# Antibody variants against translation initiation factor 1A

A glutamine on a helix of translation initiation factor 1A from Thermoprotei lay where the two chains of an antibody Fv met, flanked by charged side chains and a small hydrophobic patch. The structures and binding outcomes described here were all computational predictions, and none was measured.

Target sequence: MSKKEEGSRNEFPRPDESSVVCVVEKILGGDHFIAKCSDGKKRLTRIPGRLRRKMWIKERDVVLVAPWDMQSDTKADLLYKYSNNEVRKLVQEKLIPPELLEGA

Starting Fv: VH: QVQLVQSGAEVKKPGASVKVSCKASGYTFTSYVIHWVRQAPGQGLEWMGWINPYNLNTNYAQKVQGRVTMTADTSTSTAYMDLRSLRSDDTAVYYCARLDPYYGIDVWGQGTTVTVSS VL: DIVMTQTPLSLSVTPGQPASISCKSSQSVLLRNEFDYLYWYLQKPGQPPQLLIYEASNRFSGVPDRFSGSGSGTDFTLKISRVEAEDVGIYYCMQNLRDPVTFGQGTKVEIK

Structure prediction before any mutation:
């Protein structure tokens, strides 16, 4: 949408009504981690099979997750891992509070 | 060309309201946060708040909380700042300014002078 | 609130000589040891502010290379290597990490 103005603007997913930005708090082994999310909730987050070999998830990584329809306050699936530059943009666009990232 | 064009100067009495418009052109309006900043005569810059046209969320400076409403009309690419219950110390030039995700606040409107006098 | 403190508040410079402006923040504006949300603006008489330096040290497009920014965290400096007549105005630092967005008091630069 802004590609003409600044040349290529990096296209990356932003949170919407069905997704929330989180920070990885603890790796649990297997394909799961605990995420602390911008809505104040902690979620057991699954790494879907299609992403397992594409993404290396570490503590303090910033991620986009999709809460499940059932247990949406406690369970989610991983959607995307943000680069540091993308995290900067999320903060500047007011899509996440910088307080989510403190201590990381 | 990226541009923010603001509405014209206003003279108001104490207790009145003012609504300043800020029309954006040359870029995708919903991709950039709009900040409002004012400057009293001979004084420095004072942040008033922002609106994100992507989701219409706002945040306001504590000094004007309760008296200000910031809105955006995405169909006209126009942001608005409505300041109510005006006081003489609201006399200032009011700027809208675009936040670019790469550069920070990179484009400013030309300013709108609001004078509040009895 | 992050208080931004500029020194000096006024600076009178012989044309062609260097100038230096300090900006100190009451809290760090460096997020995750990656980016400083620190910006420098020039406001020429009768004009809105214009961006000079973003993220502490990067010159904005069209800004002459005599302007440079440095520093990180809480201590920042804007330098003008050779001041010219067109550089007259008020310089502001700004942080945009945390609301409220805050500006320094301004440093008036003039030619003597």
């Amino acid at each position: 949408m802004s590609k003409k103005e600044e040349g290529s603007r990096n296209e990356f997913p932003r949170p919407d009504e069905s997704s929330v930005v989180c920070v990885v708090e603890k790796i649990l082994g297997g394909d799961h981690f605990i995420a602390k999310c911008s809505d104040g909730k902690k979620r057991l987050t699954r790494i879907p099979g299609r992403l397992r070999r594409k993404m290396w998830i570490k503590e303090r990584d910033v991620v986009l997750v999709a809460p499940w329809d059932m247990q949406s306050d406690t369970k989610a699936d991983l959607l995307y891992k943000y680069s540091n530059n993308e995290v900067r943009k999320l903060v500047q666009e007011k899509l996440i509070p910088p307080e989510l990232l403190e201590g990381a | 060309q990226v541009q923010l064009v603001q509405s014209g100067a206003e003279v108001k009495k104490p207790g009145a309201s003012v609504k300043v418009s800020c029309k954006a052109s040359g870029y995708t309006f919903t991709s950039y946060v709009i900040h409002w900043v004012r400057q009293a005569p001979g004084q420095g810059l004072e942040w008033m708040g922002w609106i994100n046209p992507y989701n219409l969320n706002t945040n306001y400076a504590q000094k004007v909380q309760g008296r200000v409403t910031m809105t955006a009309d995405t169909s006209t690419s126009t942001a608005y700042m409505d300041l109510r219950s005006l006081r003489s110390d609201d006399t200032a030039v009011y700027y809208c300014a675009r936040l670019d995700p790469y550069y920070g606040i990179d484009v400013w409107g030309q300013g709108t002078t609001v004078t509040v006098s009895s | 609130d992050i208080v931004m403190t500029q020194t000096p508040l006024s600076l009178s410079v012989t044309p062609g000589q260097p100038a230096s402006i300090s900006c100190k923040s009451s809290q760090s504006v460096l997020l995750r040891n990656e980016f400083d949300y620190l910006y420098w603006y020039l406001q020429k008489p009768g004009q809105p502010p214009q961006l000079l330096i973003y993220e502490a040290s990067n010159r904005f497009s069209g800004v002459p290379d005599r302007f440079s920014g440095s520093g990180s965290g809480t201590d920042f400096t804007l330098k003008i290597s050779r001041v010219e007549a067109e550089d007259v105005g008020i310089y502001y630092c700004m942080q945009n990490l945390r609301d409220p967005v805050t500006f320094g008091q301004g440093t008036k630069v003039e030619i003597k």

The prefixes H: and L: mark the antibody's heavy and light chains, and target residues have no prefix. Numbering is sequential along each chain. Each step was made on, and compared with, the best design so far, called the parent.

## Step 1: H:G104E

H:Gly104 in CDR-H3, which only grazed Gln92, became glutamate. The variant was predicted to bind more weakly and was dropped. It could not be placed reliably on the target, so its contacts were unknown, but there may have been little room for a side chain here.

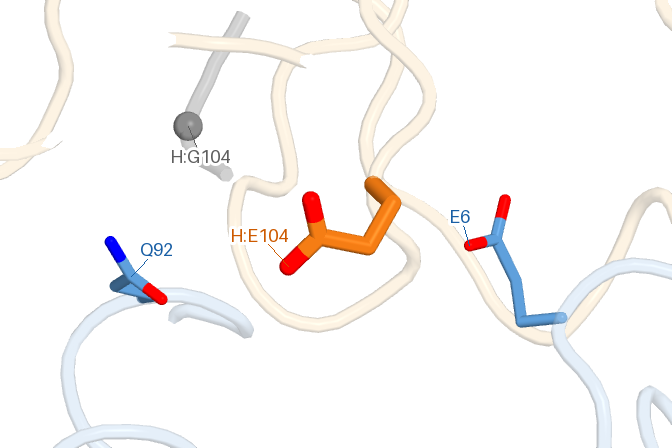
H:G104E laid onto the parent's pose near Glu6 and Gln92, with the old side chain gray, the new one orange and target residues blue. In every panel, a dashed line is a polar contact in that particular model; the text counts only contacts that most of the models share.

## Step 2: L:Y37W and L:Y39F

In CDR-L1, tryptophan replaced L:Tyr37, which rested against Arg88, Val91 and Gln92, and phenylalanine replaced L:Tyr39, which hydrogen-bonded to Gln92. The predicted loss was large, and the parent stayed. No dependable pose emerged. The larger ring may have crowded the helix, or the missing hydroxyl may have left Gln92 short of a partner.

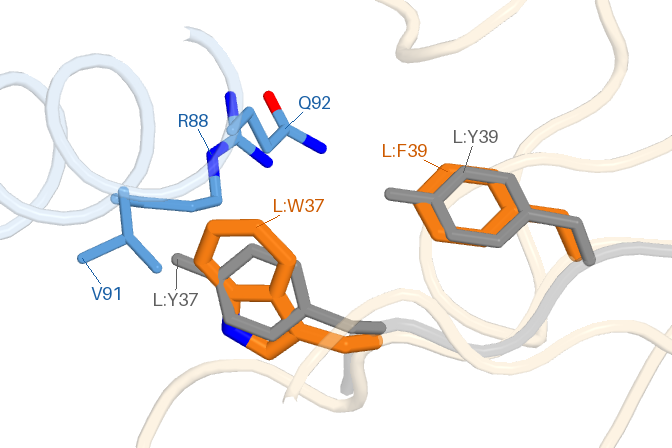
L:Y37W and L:Y39F with Arg88, Val91 and Gln92.

## Step 3: H:L99Q

H:Leu99 in CDR-H3, which lay against Gln92, was changed to glutamine. The modelled interface improved, and the variant became the parent. H:Gln99 hydrogen-bonded to both the backbone and the side chain of Gln92. An amide can donate and accept hydrogen bonds, which probably suited this polar spot better than a hydrocarbon did.

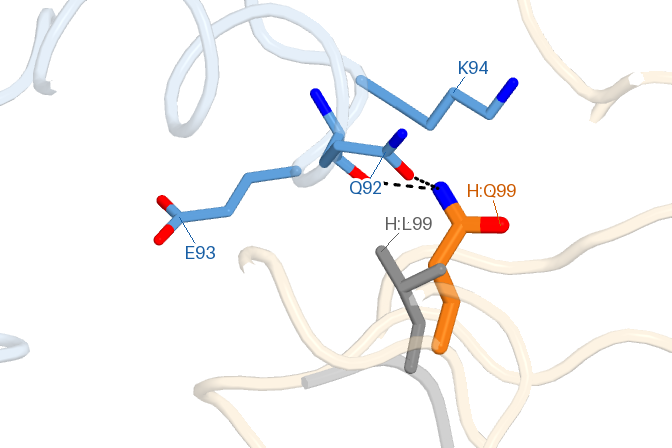
H:L99Q beside Gln92, Glu93 and Lys94.

## Step 4: H:Q99E, H:P101W and L:Y37F

Glutamate replaced H:Gln99, the new partner of Gln92, and tryptophan replaced H:Pro101, which touched Lys89 and Glu93. L:Tyr37, lying over Arg88, Val91 and Gln92, became phenylalanine. The combination was computed to be strongly unfavorable and was discarded. Without a trustworthy pose, no single mutation could be blamed. Glutamate lacks the amide's hydrogen-bond donor and tryptophan needs far more space than proline, so either might have contributed.

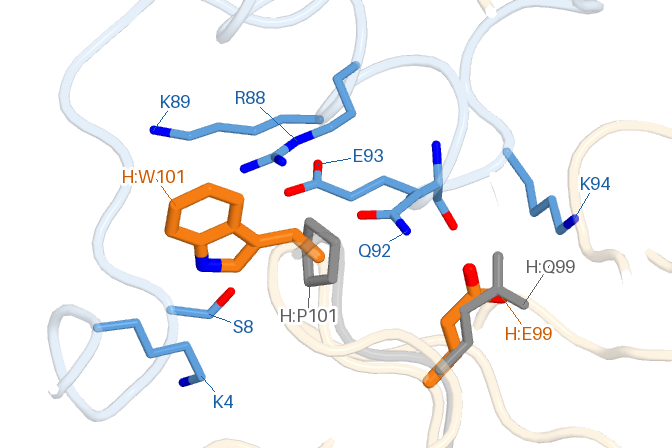
H:P101W and H:Q99E near Arg88, Lys89, Gln92, Glu93 and Lys94.

## Step 5: H:Y102D

Aspartate took the place of H:Tyr102 in CDR-H3, which in this parent contacted Met1 and Arg88. The mutation was predicted to boost binding and was carried forward. H:Asp102 formed a salt bridge with Arg88, suggesting that a carboxylate matched this basic face of the helix better than a ring.

Elsewhere, H:Ser31 gained a backbone hydrogen bond to Arg9, H:Tyr32 bonded to Glu6, and H:Tyr54 met Leu95, while L:Glu55 stopped packing against Arg88.

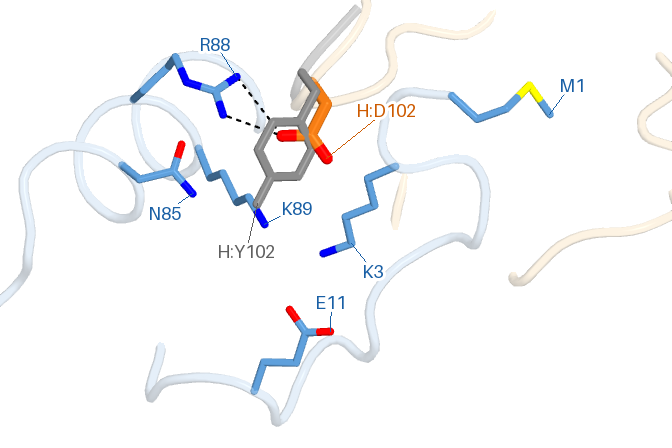
H:Y102D with Met1, Asn85, Arg88 and Lys89.

## Step 6: L:E34I

L:Glu34 in CDR-L1, which both touched and hydrogen-bonded to Asn84, became isoleucine. Predicted binding was essentially unchanged, so the parent was retained. Isoleucine still leaned on Asn84 without the hydrogen bond, and the contacts of H:Tyr32 with Glu6 and H:Tyr54 with Arg9 lapsed. The bond to Asn84 apparently added little, perhaps because water could replace it.

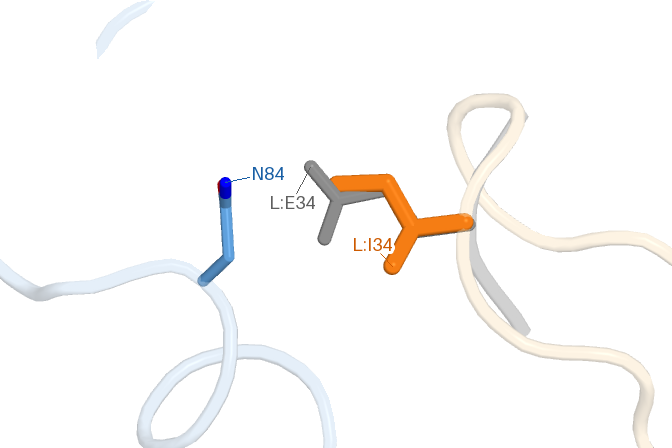
L:E34I next to Asn84.

## Step 7: H:W50E

H:Trp50 in CDR-H2, whose ring lay against Lys94, was exchanged for glutamate. The change was computed to be about neutral and was not kept. H:Glu50 stayed against Lys94 and added a salt bridge to it, while L:Tyr37 picked up Val91 and H:Tyr32 lost its bond to Glu6. Lysine can pair with either an aromatic face or a carboxylate, and here the two seemed comparable.

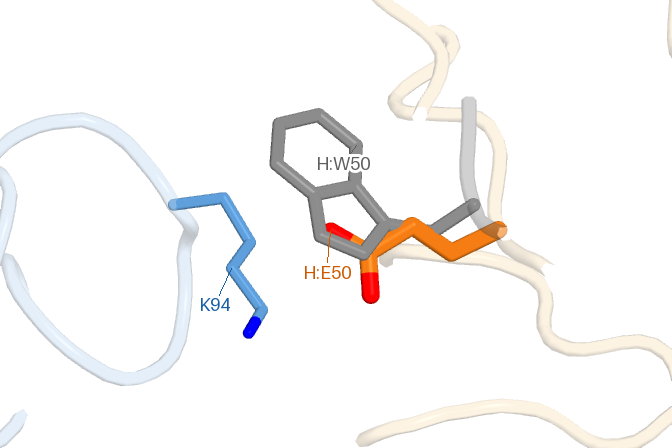
H:W50E next to Lys94.

## Step 8: H:P101I, L:Y37R and L:R98Y

Isoleucine replaced H:Pro101, which touched Lys89 and Glu93 and bonded through its backbone to Arg88. Arginine replaced L:Tyr37, then against Arg88 and Gln92. In CDR-L3, tyrosine replaced L:Arg98, which formed salt bridges with Glu99 and Glu102. This variant was predicted to bind more tightly and became the parent.

H:Ile101 kept the packing against Lys89 and Glu93, and L:Arg37 hydrogen-bonded to Gln92. L:Tyr98 lay across Pro98, Glu99 and Glu102, hydrogen-bonding to the last. The backbones of H:Asp100 and H:Asp102 gained bonds to Gln92 and Arg88, respectively, while H:Tyr32 and H:Tyr54 lost contacts. The tyrosine's broad surface or a better-seated CDR-H3 could have helped, but the mutations were not tested apart.

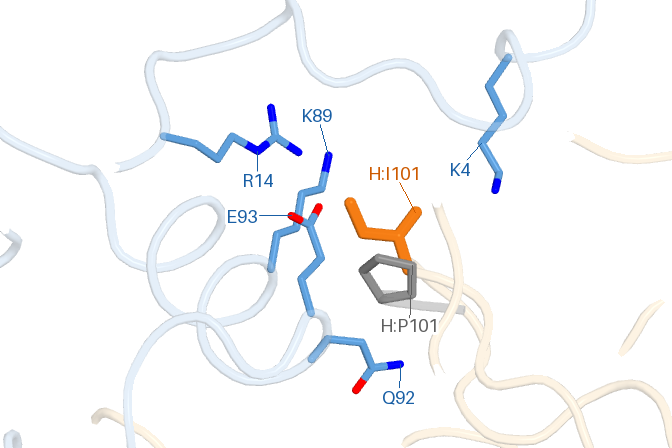
H:P101I near Lys89, Gln92 and Glu93.

## Step 9: H:I101P and L:R32N

H:Ile101, in contact with Lys89 and Glu93, returned to proline. Asparagine replaced L:Arg32 in CDR-L1, which hydrogen-bonded to Asn84 and the Arg60 backbone and lay along Asn84 and Val87. The modelled interface deteriorated, and neither mutation was kept.

Proline touched the same residues as isoleucine, but L:Asn32 only skimmed Asn84, Val87 and Leu101. Contacts gained by H:Tyr54 and L:Leu97 did not compensate. Losing arginine's reach was a plausible cause, although the proline may have shared in it.

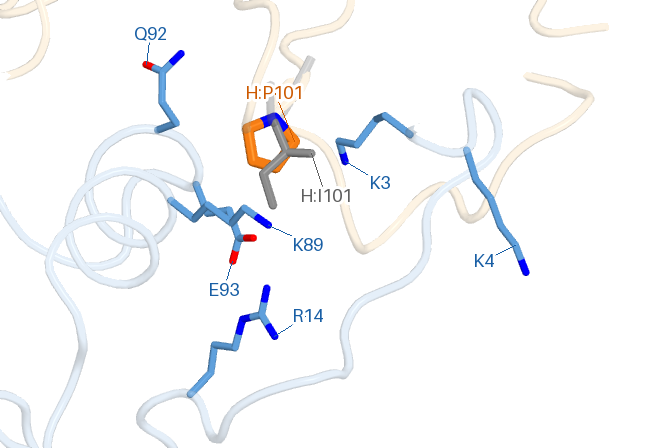
H:I101P near Lys89, Gln92 and Glu93.

## Step 10: L:E55W

L:Glu55 in CDR-L2, which sat against Arg88 in a salt bridge, became tryptophan. This was predicted to diminish binding sharply, and the parent stood. The ring still touched Arg88, but the salt bridge disappeared, as did the backbone bond from H:Asp102 to that arginine. A bulky, uncharged group probably disturbed the acidic surroundings of Arg88.

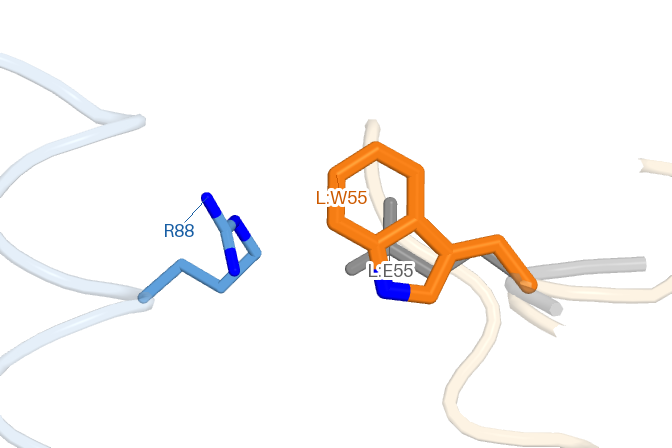
L:E55W beside Arg88.

## Step 11: H:Y27R and L:D99G

Arginine replaced H:Tyr27 in CDR-H1, which by then had no consistent target contact, and glycine replaced L:Asp99 in CDR-L3, the salt-bridge partner of Lys94. A large predicted loss followed, and the pair was set aside. The model settled on no reliable arrangement. Removing the salt bridge and loosening the loop offered one explanation, though the added positive charge could not be excluded.

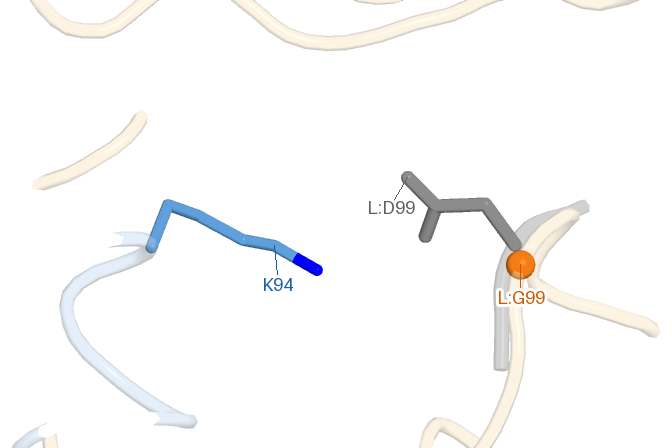
L:D99G laid onto the parent's pose beside Lys94.

## Step 12: L:E55D

L:Glu55, still paired with Arg88, was shortened to aspartate. Computed binding stayed about level, and glutamate was retained. L:Asp55 made no lasting contact with the target, and the backbone bond to Arg88 shifted from H:Asp102 to H:Ile101. This salt bridge thus seemed dispensable, pointing to bulk or the loss of nearby negative charge as tryptophan's problem in step 10.

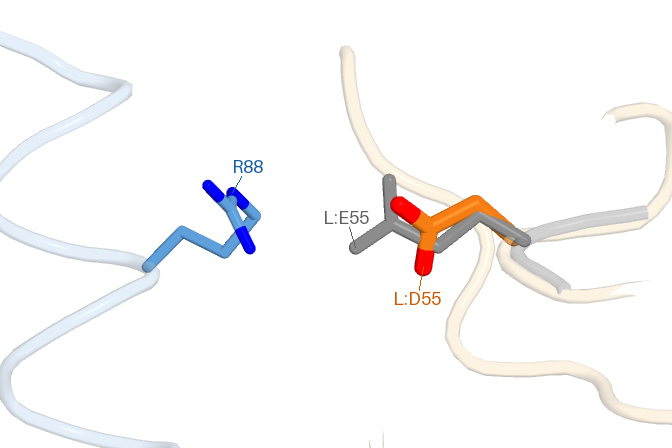
L:E55D beside Arg88.

## Step 13: H:Y27D and H:G104F

H:Tyr27, without a regular partner on the target, became aspartate, and H:Gly104, at the fringe of Gln92, became phenylalanine. The variant was predicted to bind far more weakly and was dropped. The contacts did not explain this, since H:Asp27 found no partner and H:Phe104 merely brushed Gln92. Together with step 1, the result hinted that CDR-H3 needed glycine's small size or flexibility.

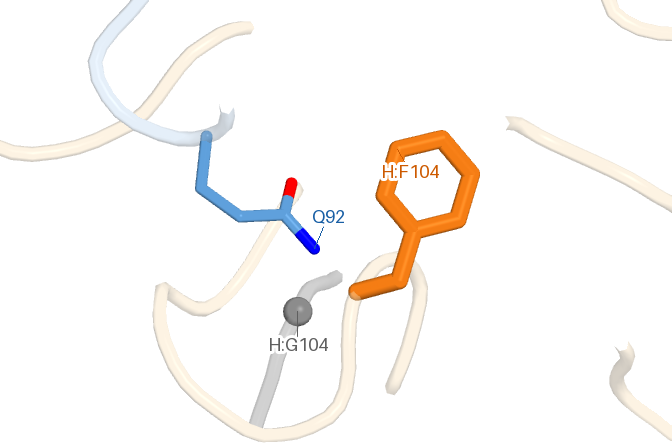
H:G104F near Gln92.

## Step 14: H:I101K and L:R37F

Lysine replaced H:Ile101, which rested on Lys89 and Glu93, and phenylalanine replaced L:Arg37, which hydrogen-bonded to Gln92. The pair was computed to be favorable and was carried forward.

H:Lys101 packed against the same residues, with no salt bridge seen, while L:Phe37 covered Arg88, Val91 and Gln92. H:Gln99 and L:Tyr39 regained hydrogen bonds to Gln92 and H:Tyr54 returned to Leu95, although the backbone bonds from H:Asp100 and H:Asp102 were lost. The ring may have fitted the helix while leaving Gln92 free for other partners, but its share could not be separated from the lysine's. The result also suggested that phenylalanine alone had not caused the predicted loss in step 4.

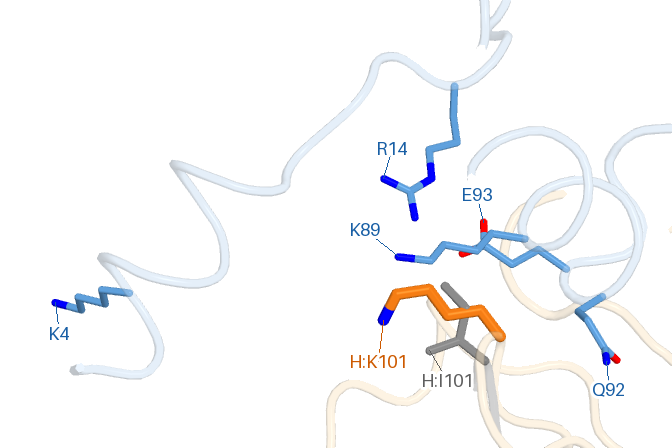
H:I101K near Lys89, Gln92 and Glu93.

## Step 15: L:L31Q

L:Leu31 in CDR-L1, which nestled against Val91, became glutamine. The modelled interface deteriorated greatly, and leucine stayed. L:Gln31 touched Leu101 instead, L:Phe37 left Val91, L:Arg32 left Val87, and H:Gln99 lost its bond to the Gln92 side chain. A polar amide probably suited this hydrophobic patch poorly and unsettled its neighbors.

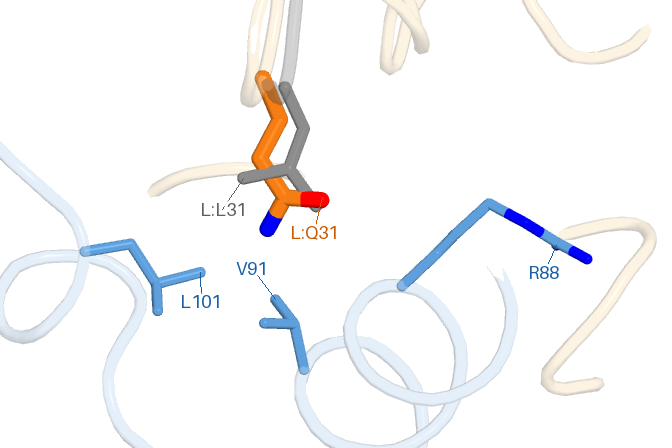
L:L31Q with Arg88, Val91 and Leu101.

## The design with H:L99Q, H:P101K, H:Y102D, L:Y37F and L:R98Y

The variant from step 14 ranked highest overall. It had a confidently modelled interface and was predicted to bind far more tightly than the starting Fv.

Final Fv: VH: QVQLVQSGAEVKKPGASVKVSCKASGYTFTSYVIHWVRQAPGQGLEWMGWINPYNLNTNYAQKVQGRVTMTADTSTSTAYMDLRSLRSDDTAVYYCARQDKDYGIDVWGQGTTVTVSS VL: DIVMTQTPLSLSVTPGQPASISCKSSQSVLLRNEFDFLYWYLQKPGQPPQLLIYEASNRFSGVPDRFSGSGSGTDFTLKISRVEAEDVGIYYCMQNLYDPVTFGQGTKVEIK

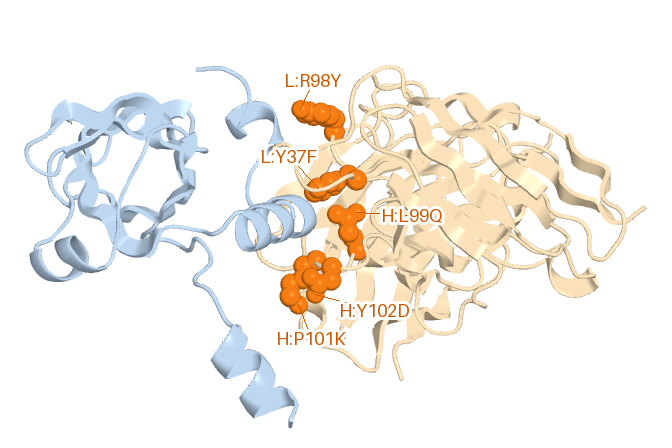
The whole final complex, with the target pale blue, the antibody pale orange and side chains that differ from the start as orange spheres.

## What the predictions favored

The predictions favored a binder that followed the changing chemistry of the helix from Asn84 to Glu93. Gln92 called for neutral hydrogen-bonding partners, supplied by H:Gln99, L:Tyr39 and L:Asn96. Arg88 and Lys89 suited an acid at H:102, and Val91 suited a hydrophobic side chain at L:31. Single mutations supported the choices at H:99, H:102 and L:31. The same leucine-to-glutamine exchange gave a predicted gain beside Gln92 and a large predicted loss beside Val91.

Combined mutations gave less certain support for phenylalanine at L:37, tyrosine at L:98, a long arginine at L:32 and an aspartate at L:99 facing Lys94. Proline, isoleucine and lysine all packed similarly at H:101. Isoleucine at L:34, glutamate at H:50 and aspartate at L:55 made little predicted difference.

The models argued against replacing H:Gly104, making L:31 polar or placing a bulky ring at L:55. Tryptophan at L:37 or H:101, glutamate at H:99 and removal of the L:Tyr39 hydroxyl also warranted caution, although each appeared only within a combination computed to be unfavorable.